# Substitutions in an antibody Fv modelled against acylphosphatase

The target was an acylphosphatase from Planctomycetota, a member of a family of small enzymes that hydrolyse acyl phosphates. The site lay mainly on two helices, with an adjoining loop and the end of a strand, and mixed charged side chains with small and hydrophobic ones.

Target sequence: MQTCKHVHYRGRVQGVGFRMTTKRIAEGFAVTGYVRNLPDGGVEVVASGESGEVAAFLAAVSERMGSLIREQTMADVACDSFSSFEIRI

Starting Fv: VH: EVQLQQSGAELVKPGASVKLSCKASGYNFLVHFMHWVKQRPGRGLEWIGRIFPAEDYTKYNLKFKSKATLTVDKPSSTAYMQLSSLTSEDSAVYYCARENFLLPPLLAYWGQGTTLTVSS VL: QAVVTQESALTTSPGETVTLTCRSSTGAVTTSKHANWVQEKPRHLFTGLIGGTSNRAPGVPARFSGSLIGNKAALTITGAQTEDEAIYFCALFSNATYVFGGGTKLTVL

Structure prediction before any mutation:
Amino acid sequence: MQTCKHVHYRGRVQGVGFRMTTKRIAEGFAVTGYVRNLPDGGVEVVASGESGEVAAFLAAVSERMGSLIREQTMADVACDSFSSFEIRI
Amino acid sequence: EVQLQQSGAELVKPGASVKLSCKASGYNFLVHFMHWVKQRPGRGLEWIGRIFPAEDYTKYNLKFKSKATLTVDKPSSTAYMQLSSLTSEDSAVYYCARENFLLPPLLAYWGQGTTLTVSS
Amino acid sequence: QAVVTQESALTTSPGETVTLTCRSSTGAVTTSKHANWVQEKPRHLFTGLIGGTSNRAPGVPARFSGSLIGNKAALTITGAQTEDEAIYFCALFSNATYVFGGGTKLTVL
């Protein structure tokens, strides 16, 4: 089952290697999408893939980065076409 | 310290099934992929599949999809691989290995291996 | 499924630099294949050396380095030691699947 998730992370998430760490984690999962800093000081992740793969990827991000995350919100989003998982500016 | 302790050697008859175990310690078992790998003498390594314990999410090498079933017992931090309908081609050493997701896709830590002999 | 090909055997001497290679039947090995290298020593002792083409695992000696050379992934041992005598497997990762090469037996004489 294809799934596409948007996660908004708030906390000490910018300027701490969050985006680079997230991209590194994504390389071990069959997911596409992106990670991006937001103007509000947060970080957003969009992840697309098979539902178990996306769930596992997001669980790995939370485990690795959890001490930096004060709050996160998740929503289903429309599946855009991505060829890889990248850092966006 | 990460440790992967595998179950002991198995001698089984063709047509039977066997369940091999891999007990993990020294890390959060739930949020790291556990992989299974087959080694036969002179034939190198074959990747069987992986499981992400928190989600019970599995991915198999297509070659092994009808042969192997990967499961976990979360409370005991133990991964299992069941091999069914055994033939002599299944005689091998089987390893569990933990993926390091911060150095993907490196299989950083390996168990000691379990030798399976299928003999009539 | 891709076929991953490695030299079957190589011989080197202590102090020499040796390079092992890893080729894919489906095309050039790029960073997107996430080449990784594991070492097997006697009695089935496996150790992960290099992940993500070039990233050395903690505790792995600096003489081991990974790279891309031409269309292949490469593991270079700079200043080989007698303890480096082992079998070295390359693996490529894509679409959440691994494909191992046949392994290179390195002899250090």
């Amino acid at each position: 089952m294809q799934t596409c998730k948007h996660v908004h992370y708030r906390g000490r998430v910018q300027g701490v290697g969050f985006r680079m760490t997230t991209k590194r984690i994504a390389e071990g999962f069959a997911v596409t999408g992106y990670v991006r800093n937001l103007p509000d000081g947060g970080v957003e992740v969009v992840a697309s893939g098979e539902s178990g793969e996306v769930a596992a990827f997001l669980a790995a991000v939370s485990e690795r980065m959890g001490s930096l995350i004060r709050e996160q919100t998740m929503a289903d989003v429309a599946c855009d076409s991505f060829s890889s998982f990248e850092i966006r500016i | 310290e990460v440790q992967l302790q595998q179950s002991g050697a198995e001698l089984v008859k063709p047509g039977a099934s066997v369940k091999l175990s891999c007990k993990a310690s020294g890390y959060n078992f739930l949020v790291h992929f556990m992989h299974w790998v087959k080694q036969r003498p002179g034939r190198g390594l074959e990747w069987i599949g992986r499981i992400f314990p928190a989600e019970d999410y599995t991915k198999y090498n297509l070659k092994f999809k009808s042969k192997a079933t990967l499961t976990v017992d979360k409370p005991s931090s133990t991964a299992y691989m069941q091999l069914s309908s055994l033939t002599s081609e299944d005689s091998a050493v089987y390893y569990c290995a933990r993926e390091n997701f911060l150095l993907p896709p490196l299989l950083a830590y390996w168990g000691q291996g379990t030798t399976l002999t299928v003999s009539s | 499924q891709a076929v991953v090909t490695q030299e079957s055997a190589l011989t080197t001497s202590p102090g020499e630099t040796v390079t092992l290679t890893c080729r894919s039947s489906t095309g050039a090995v790029t960073t997107s294949k996430h080449a990784n290298w594991v070492q097997e020593k006697p009695r089935h002792l496996f150790t992960g050396l290099i992940g993500g083409t070039s990233n050395r695992a903690p505790g792995v000696p600096a003489r081991f380095s990974g790279s891309l050379i031409g269309n292949k992934a490469a593991l270079t041992i700079t200043g080989a030691q007698t303890e480096d005598e082992a079998i070295y497997f390359c693996a490529l990762f894509s679409n959440a699947t691994y494909v191992f090469g046949g392994g290179t037996k390195l002899t250090v004489l």

All structures and binding effects described here were computed, not measured. Residues are numbered sequentially along each chain, not by an antibody scheme. Each variant was built on and compared with the baseline, the best design up to that point.

## 1. Light-chain Phe93Thr

Light-chain Phe93, in CDR-L3, rested against target Gly28. With threonine there, binding was predicted to be poorer, and the baseline stood. Thr93 made no lasting contact. Glycine leaves the helix backbone exposed, and a broad ring probably covered a surface that threonine could not reach.

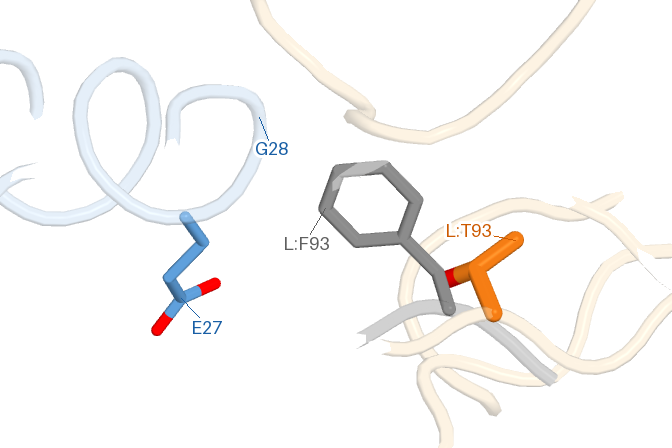
Light-chain Phe93Thr near target Glu27 and Gly28, with the old side chain gray, the new one orange and target residues blue. In every panel, a dashed line is a polar contact in that particular model; the description keeps to bonds found in a majority of the models.

## 2. Heavy-chain Phe101Val + Leu102Ile

In CDR-H3, heavy-chain Phe101 packed against target Ile25 and Arg64, and Leu102 against Arg64. Once both were replaced, the modelled interaction was about as strong as before, and the baseline was kept. Val101 retained only Arg64, Ile102 grazed target Arg24 and Arg64, and heavy-chain Pro104 lost target Glu27. The ring's extra packing was apparently dispensable in this combination.

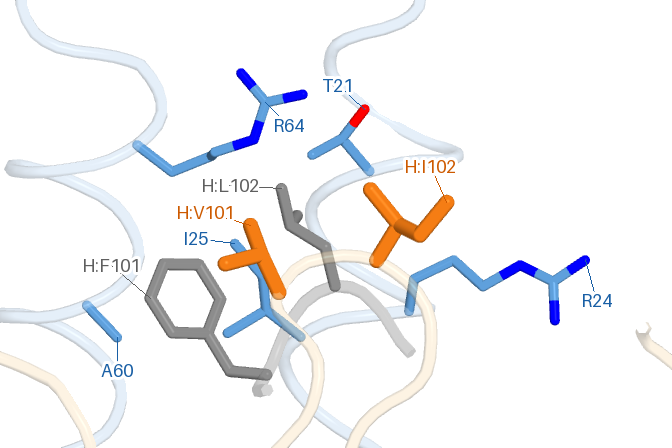
Heavy-chain Phe101Val + Leu102Ile near target Arg24, Ile25 and Arg64.

## 3. Heavy-chain Leu103Gln + Pro104Asp

Heavy-chain Leu103 brushed target Arg24, while Pro104 lay against Arg24, Glu27 and Gly28. Versus the baseline, this variant was predicted to bind far more weakly and was dropped. It could not be placed reliably on the target. Aspartate may have been repelled by Glu27, but the two effects could not be separated.

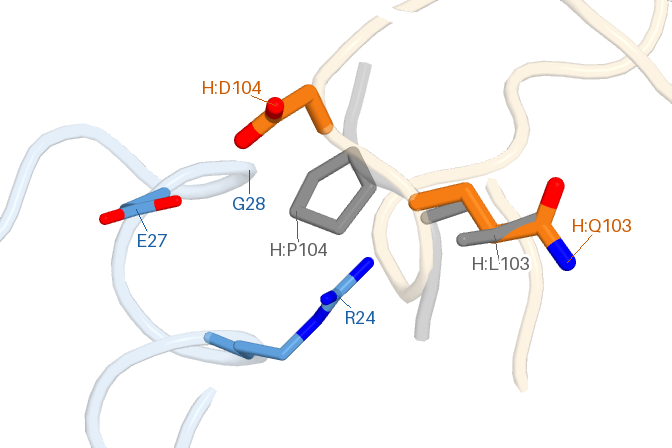
Heavy-chain Leu103Gln + Pro104Asp near target Arg24, Glu27 and Gly28.

## 4. Heavy-chain Pro104Ala

Heavy-chain Pro104, lying against target Arg24, Glu27 and Gly28, was next changed alone. The result was better predicted binding, and this variant became the baseline. Ala104 only skimmed Glu27, so contacts did not explain the gain. A small residue without proline's backbone constraint may have let the loop settle more comfortably.

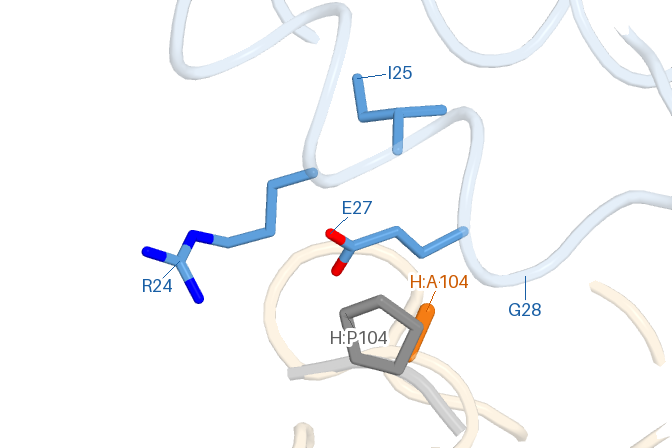
Heavy-chain Pro104Ala near target Arg24, Ile25, Glu27 and Gly28.

## 5. Heavy-chain Val31Asn + Tyr57Arg

Heavy-chain Val31 touched target Glu63. Tyr57, in CDR-H2, hydrogen-bonded to target Glu50 and Glu53 and packed against both and Gly52. The variant looked like a far worse binder in the model and was discarded. No trustworthy pose emerged. Arginine might seem suited to glutamates, but it probably could not reproduce the fit of tyrosine's ring and hydroxyl. Asn31 may also have contributed.

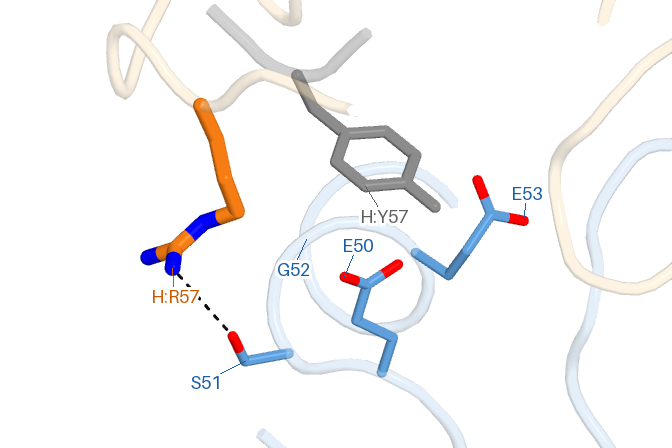
Heavy-chain Tyr57Arg near target Glu50, Gly52 and Glu53.

## 6. Heavy-chain His32Tyr

Heavy-chain His32, in CDR-H1, lightly touched target Glu63. Tyrosine brought predicted binding down, so histidine stayed. Tyr32 packed against Glu63, but heavy-chain Asn28 stopped doing so. The larger ring may have crowded the loop, trading one contact for another.

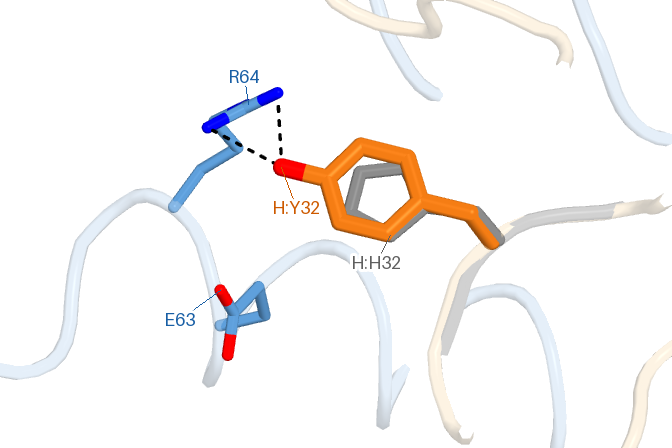
Heavy-chain His32Tyr near target Glu63 and Arg64.

## 7. Heavy-chain Phe101Gln

In this baseline, heavy-chain Phe101 sat against target Ile25 and Ala60. With glutamine, binding was expected to be better, and the substitution was carried forward. Gln101 made only glancing contact with target Arg24, Ile25 and Ala60, while heavy-chain Glu55 gained packing on target Ala56. These contacts explained little, though a neutral polar side chain may have suited the charged surroundings.

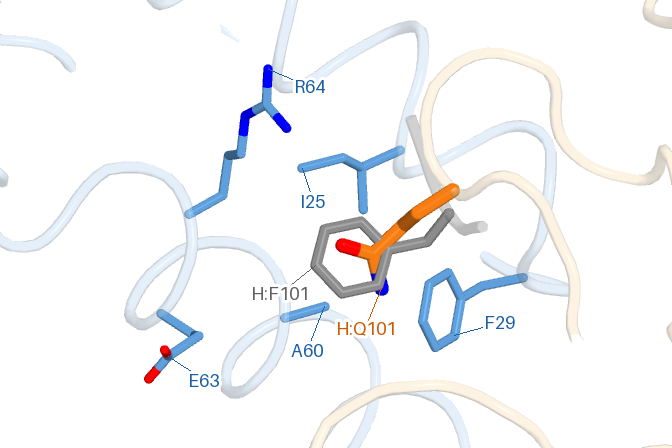
Heavy-chain Phe101Gln near target Ile25, Ala60, Glu63 and Arg64.

## 8. Light-chain Lys33Asp

Light-chain Lys33, in CDR-L1, had no persistent target contact. Once its charge was reversed, the computed interaction was essentially preserved, and the baseline stood. Asp33 also stayed clear of the target, probably too far away for its charge to matter.

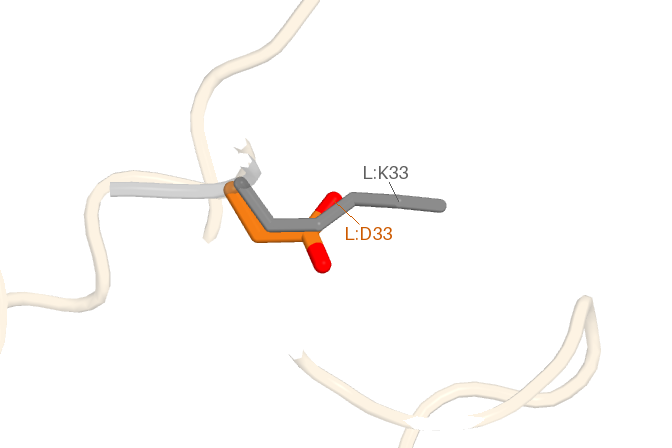
Light-chain Lys33Asp, with no target residue close enough to draw.

## 9. Heavy-chain Glu99Asn + Pro105Glu

Heavy-chain Glu99 grazed target Gly28, and Pro105 made no stable contact. Against the baseline, the variant was predicted to bind more tightly, and both substitutions were adopted. Glu105 formed a salt bridge with target Arg24, Asn99 sat away from the target, and heavy-chain Phe52 lost its packing on target Phe29. The charge pair was a plausible source of the gain, but neither substitution was tested alone.

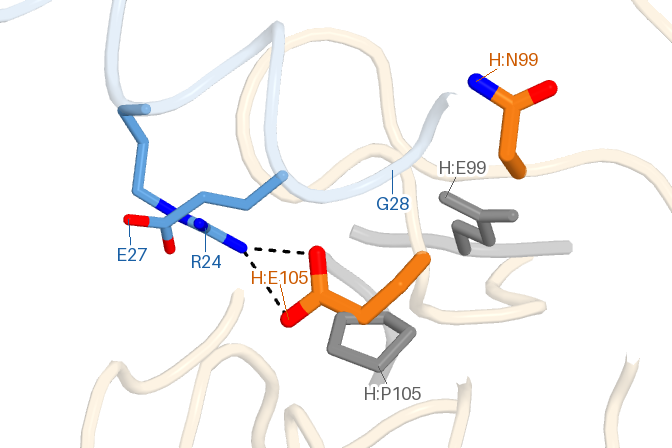
Heavy-chain Glu99Asn + Pro105Glu near target Arg24, Glu27 and Gly28.

## 10. Heavy-chain Arg50Met

Heavy-chain Arg50, in CDR-H2, formed a salt bridge with target Glu53 and a hydrogen bond to the Gly28 backbone. The modelled outcome was far worse binding, so arginine was retained. The variant's position on the target was uncertain. Methionine can make neither interaction, which suggested that Arg50 anchored the complex.

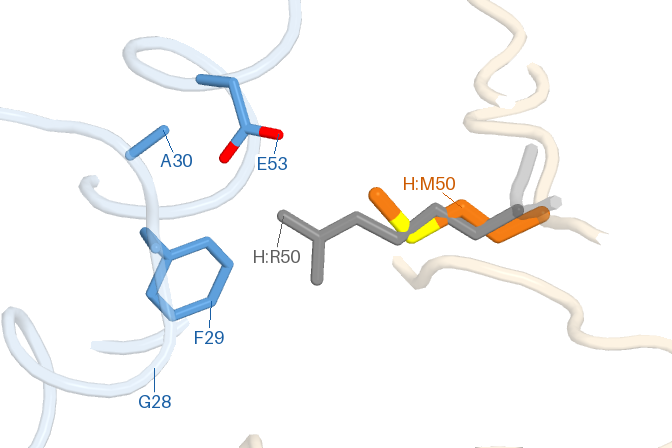
Heavy-chain Arg50Met near target Gly28, Phe29 and Glu53.

## 11. Heavy-chain Ala104His

Heavy-chain Ala104 now packed against target Phe29. The histidine variant looked like a worse binder in the prediction and was set aside. Yet His104 packed on target Arg24 and hydrogen-bonded to Glu27, and heavy-chain Asn28 and Phe52 gained contacts. The added contacts did not account for the loss, but the result fitted a preference for a small, neutral residue here.

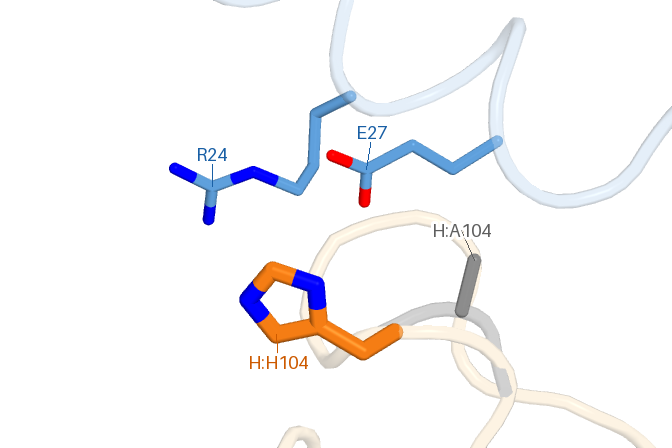
Heavy-chain Ala104His near target Arg24 and Glu27, with the old binder laid onto the new pose.

## 12. Light-chain His34Tyr

Light-chain His34 leaned on target Glu27. With tyrosine, computed binding went down, and the baseline was unchanged. Tyr34 touched the same glutamate, so the contacts offered no explanation. The smaller ring may simply have fitted better.

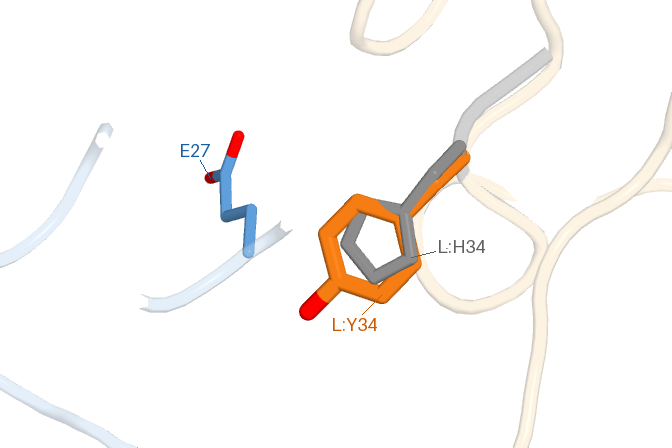
Light-chain His34Tyr beside target Glu27.

## 13. Heavy-chain Gln101Arg

Heavy-chain Gln101 by now hydrogen-bonded to target Glu63 and Arg64 and packed on Arg64. With arginine, binding was predicted to be far poorer, and glutamine stayed. Arg101 formed a salt bridge with Glu63 and touched target Ile25 and Ala60. Heavy-chain Glu105 gained target Gly28, while light-chain His34 lost Glu27. A positive charge close to target Arg24 and Arg64 may have cost more than the bridge returned.

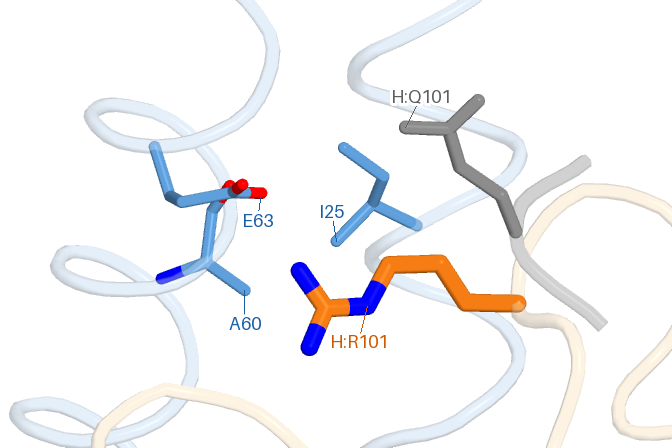
Heavy-chain Gln101Arg near target Ile25, Ala60 and Glu63, with the old binder laid onto the new pose.

## 14. Heavy-chain Gln101Met + Leu103Asp

Heavy-chain Gln101 hydrogen-bonded to target Glu63 and Arg64, and Leu103 packed against Arg24. Once both were changed, the modelled interaction was weakened, and neither was kept. Met101 touched Glu63 and Arg64 without hydrogen bonds. Asp103 formed a salt bridge with Arg24, which light-chain Asn55 also reached. The lost hydrogen bonds could have been responsible, as could placing another acid near heavy-chain Glu105.

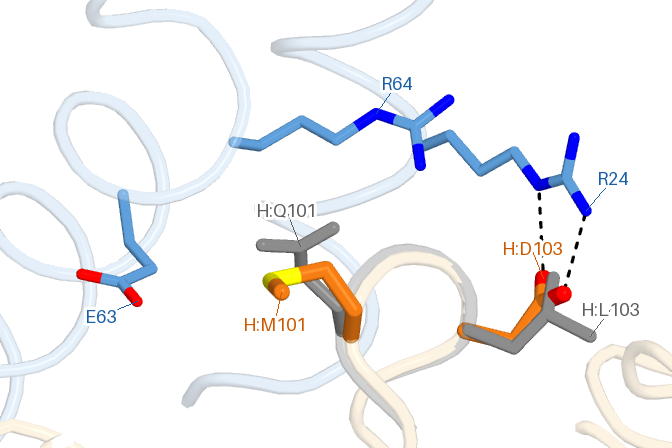
Heavy-chain Gln101Met + Leu103Asp near target Arg24, Glu63 and Arg64.

## 15. Heavy-chain Glu55Pro

Heavy-chain Glu55, in CDR-H2, rested on target Ala55. Compared with the baseline, the variant was expected to bind far more weakly and was dropped. Pro55 touched target Ala55 and Ala56, and heavy-chain Asn28 and Phe52 gained packing, but heavy-chain Glu105 came close to the like charge of target Glu27. Proline may have distorted the loop and shifted the pose, or the acidic side chain itself may have mattered.

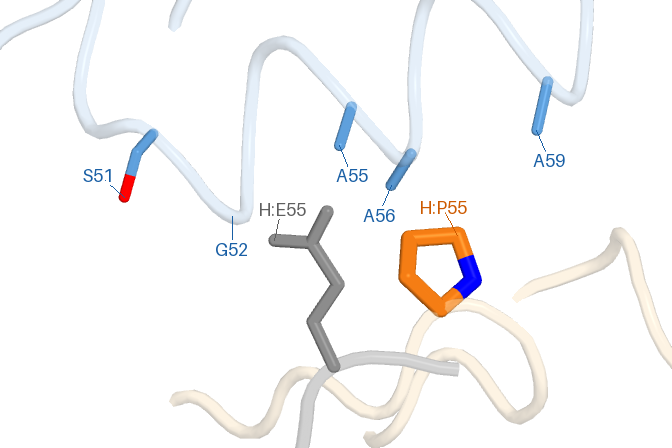
Heavy-chain Glu55Pro near target Gly52, Ala55 and Ala56.

## 16. Heavy-chain Glu55His + Leu102Tyr

Heavy-chain Glu55 touched target Ala55, and Leu102 packed against target Arg24 and Arg64. Predicted binding came out far worse, and the baseline stood. His55 kept Ala55, while Tyr102 kept only Arg64. Heavy-chain Asn28, Gln101 and Ala104 gained contacts, evidently without compensating. Either the bulkier Tyr102 or the loss of Glu55 could have caused the drop.

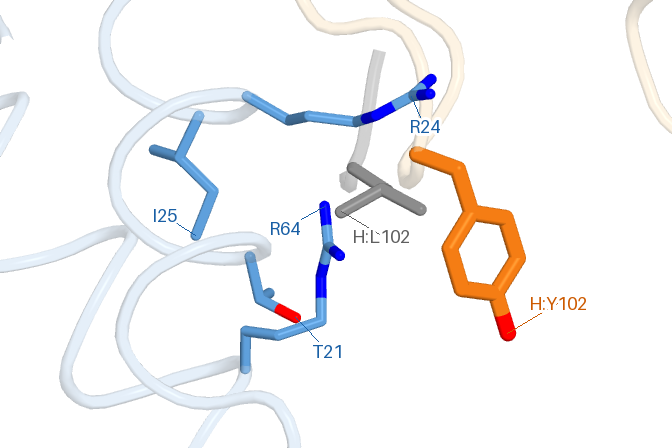
Heavy-chain Leu102Tyr near target Arg24, Ile25 and Arg64.

## 17. Heavy-chain Val31Arg + Leu103Gln

Heavy-chain Val31 lay against target Ala59, and Leu103 against target Arg24. The variant looked like a far worse binder in the model and was not adopted. Arg31 still touched Ala59, but Gln103 only brushed Arg24. Leucine probably suited the hydrocarbon stem of that arginine better. Every polar replacement at heavy-chain 31 or 103 fared worse, though always alongside another substitution.

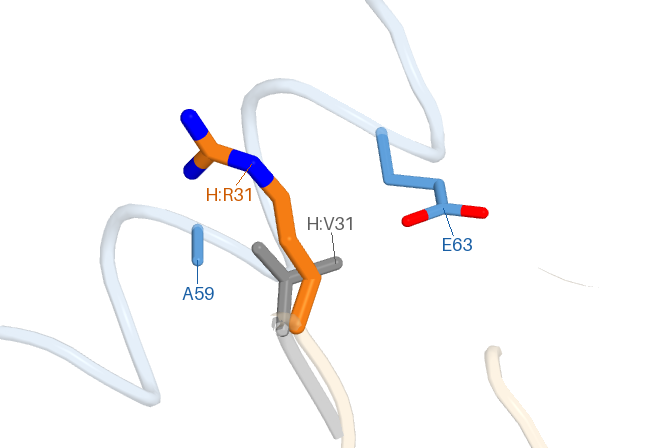
Heavy-chain Val31Arg near target Ala59 and Glu63.

## The final design and what the target favors

The best design was variant 9, carrying heavy-chain Glu99Asn + Phe101Gln + Pro104Ala + Pro105Glu and an unchanged light chain. It was predicted to bind far better than the starting Fv, with a confidently modelled interface.

Final Fv: VH: EVQLQQSGAELVKPGASVKLSCKASGYNFLVHFMHWVKQRPGRGLEWIGRIFPAEDYTKYNLKFKSKATLTVDKPSSTAYMQLSSLTSEDSAVYYCARNNQLLAELLAYWGQGTTLTVSS VL: QAVVTQESALTTSPGETVTLTCRSSTGAVTTSKHANWVQEKPRHLFTGLIGGTSNRAPGVPARFSGSLIGNKAALTITGAQTEDEAIYFCALFSNATYVFGGGTKLTVL

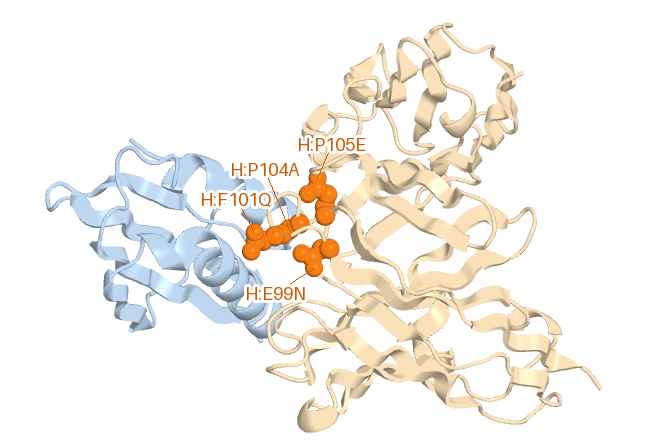
The final complex, with the target pale blue, the binder pale orange and side chains that differ from the start shown as orange spheres.

The predictions favored heavy-chain Arg50 to engage target Glu53 and the Gly28 backbone and, less certainly, Tyr57 to hydrogen-bond with target Glu50 and Glu53. Heavy-chain Phe33 and Phe52 covered the hydrophobic patch of target Phe29, Ala55 and Ala56, though neither was varied. Light-chain Phe93 suited target Gly28, and histidine was preferred to tyrosine at light-chain 34 and heavy-chain 32, facing target Glu27 and Glu63 respectively.

In heavy-chain CDR-H3, the models favored neutral, polar Gln101 beside target Glu63 and Arg64, and small Ala104 against target Phe29. Paired substitutions gave weaker support for Glu105 opposite target Arg24, together with Asn99, and for aliphatic side chains at heavy-chain 31, 102 and 103.

The predictions argued against removing heavy-chain Arg50, and against arginine at heavy-chain 101, bulk at 104 and proline in place of Glu55. Extra contacts, even salt bridges, did not by themselves signal better predicted binding.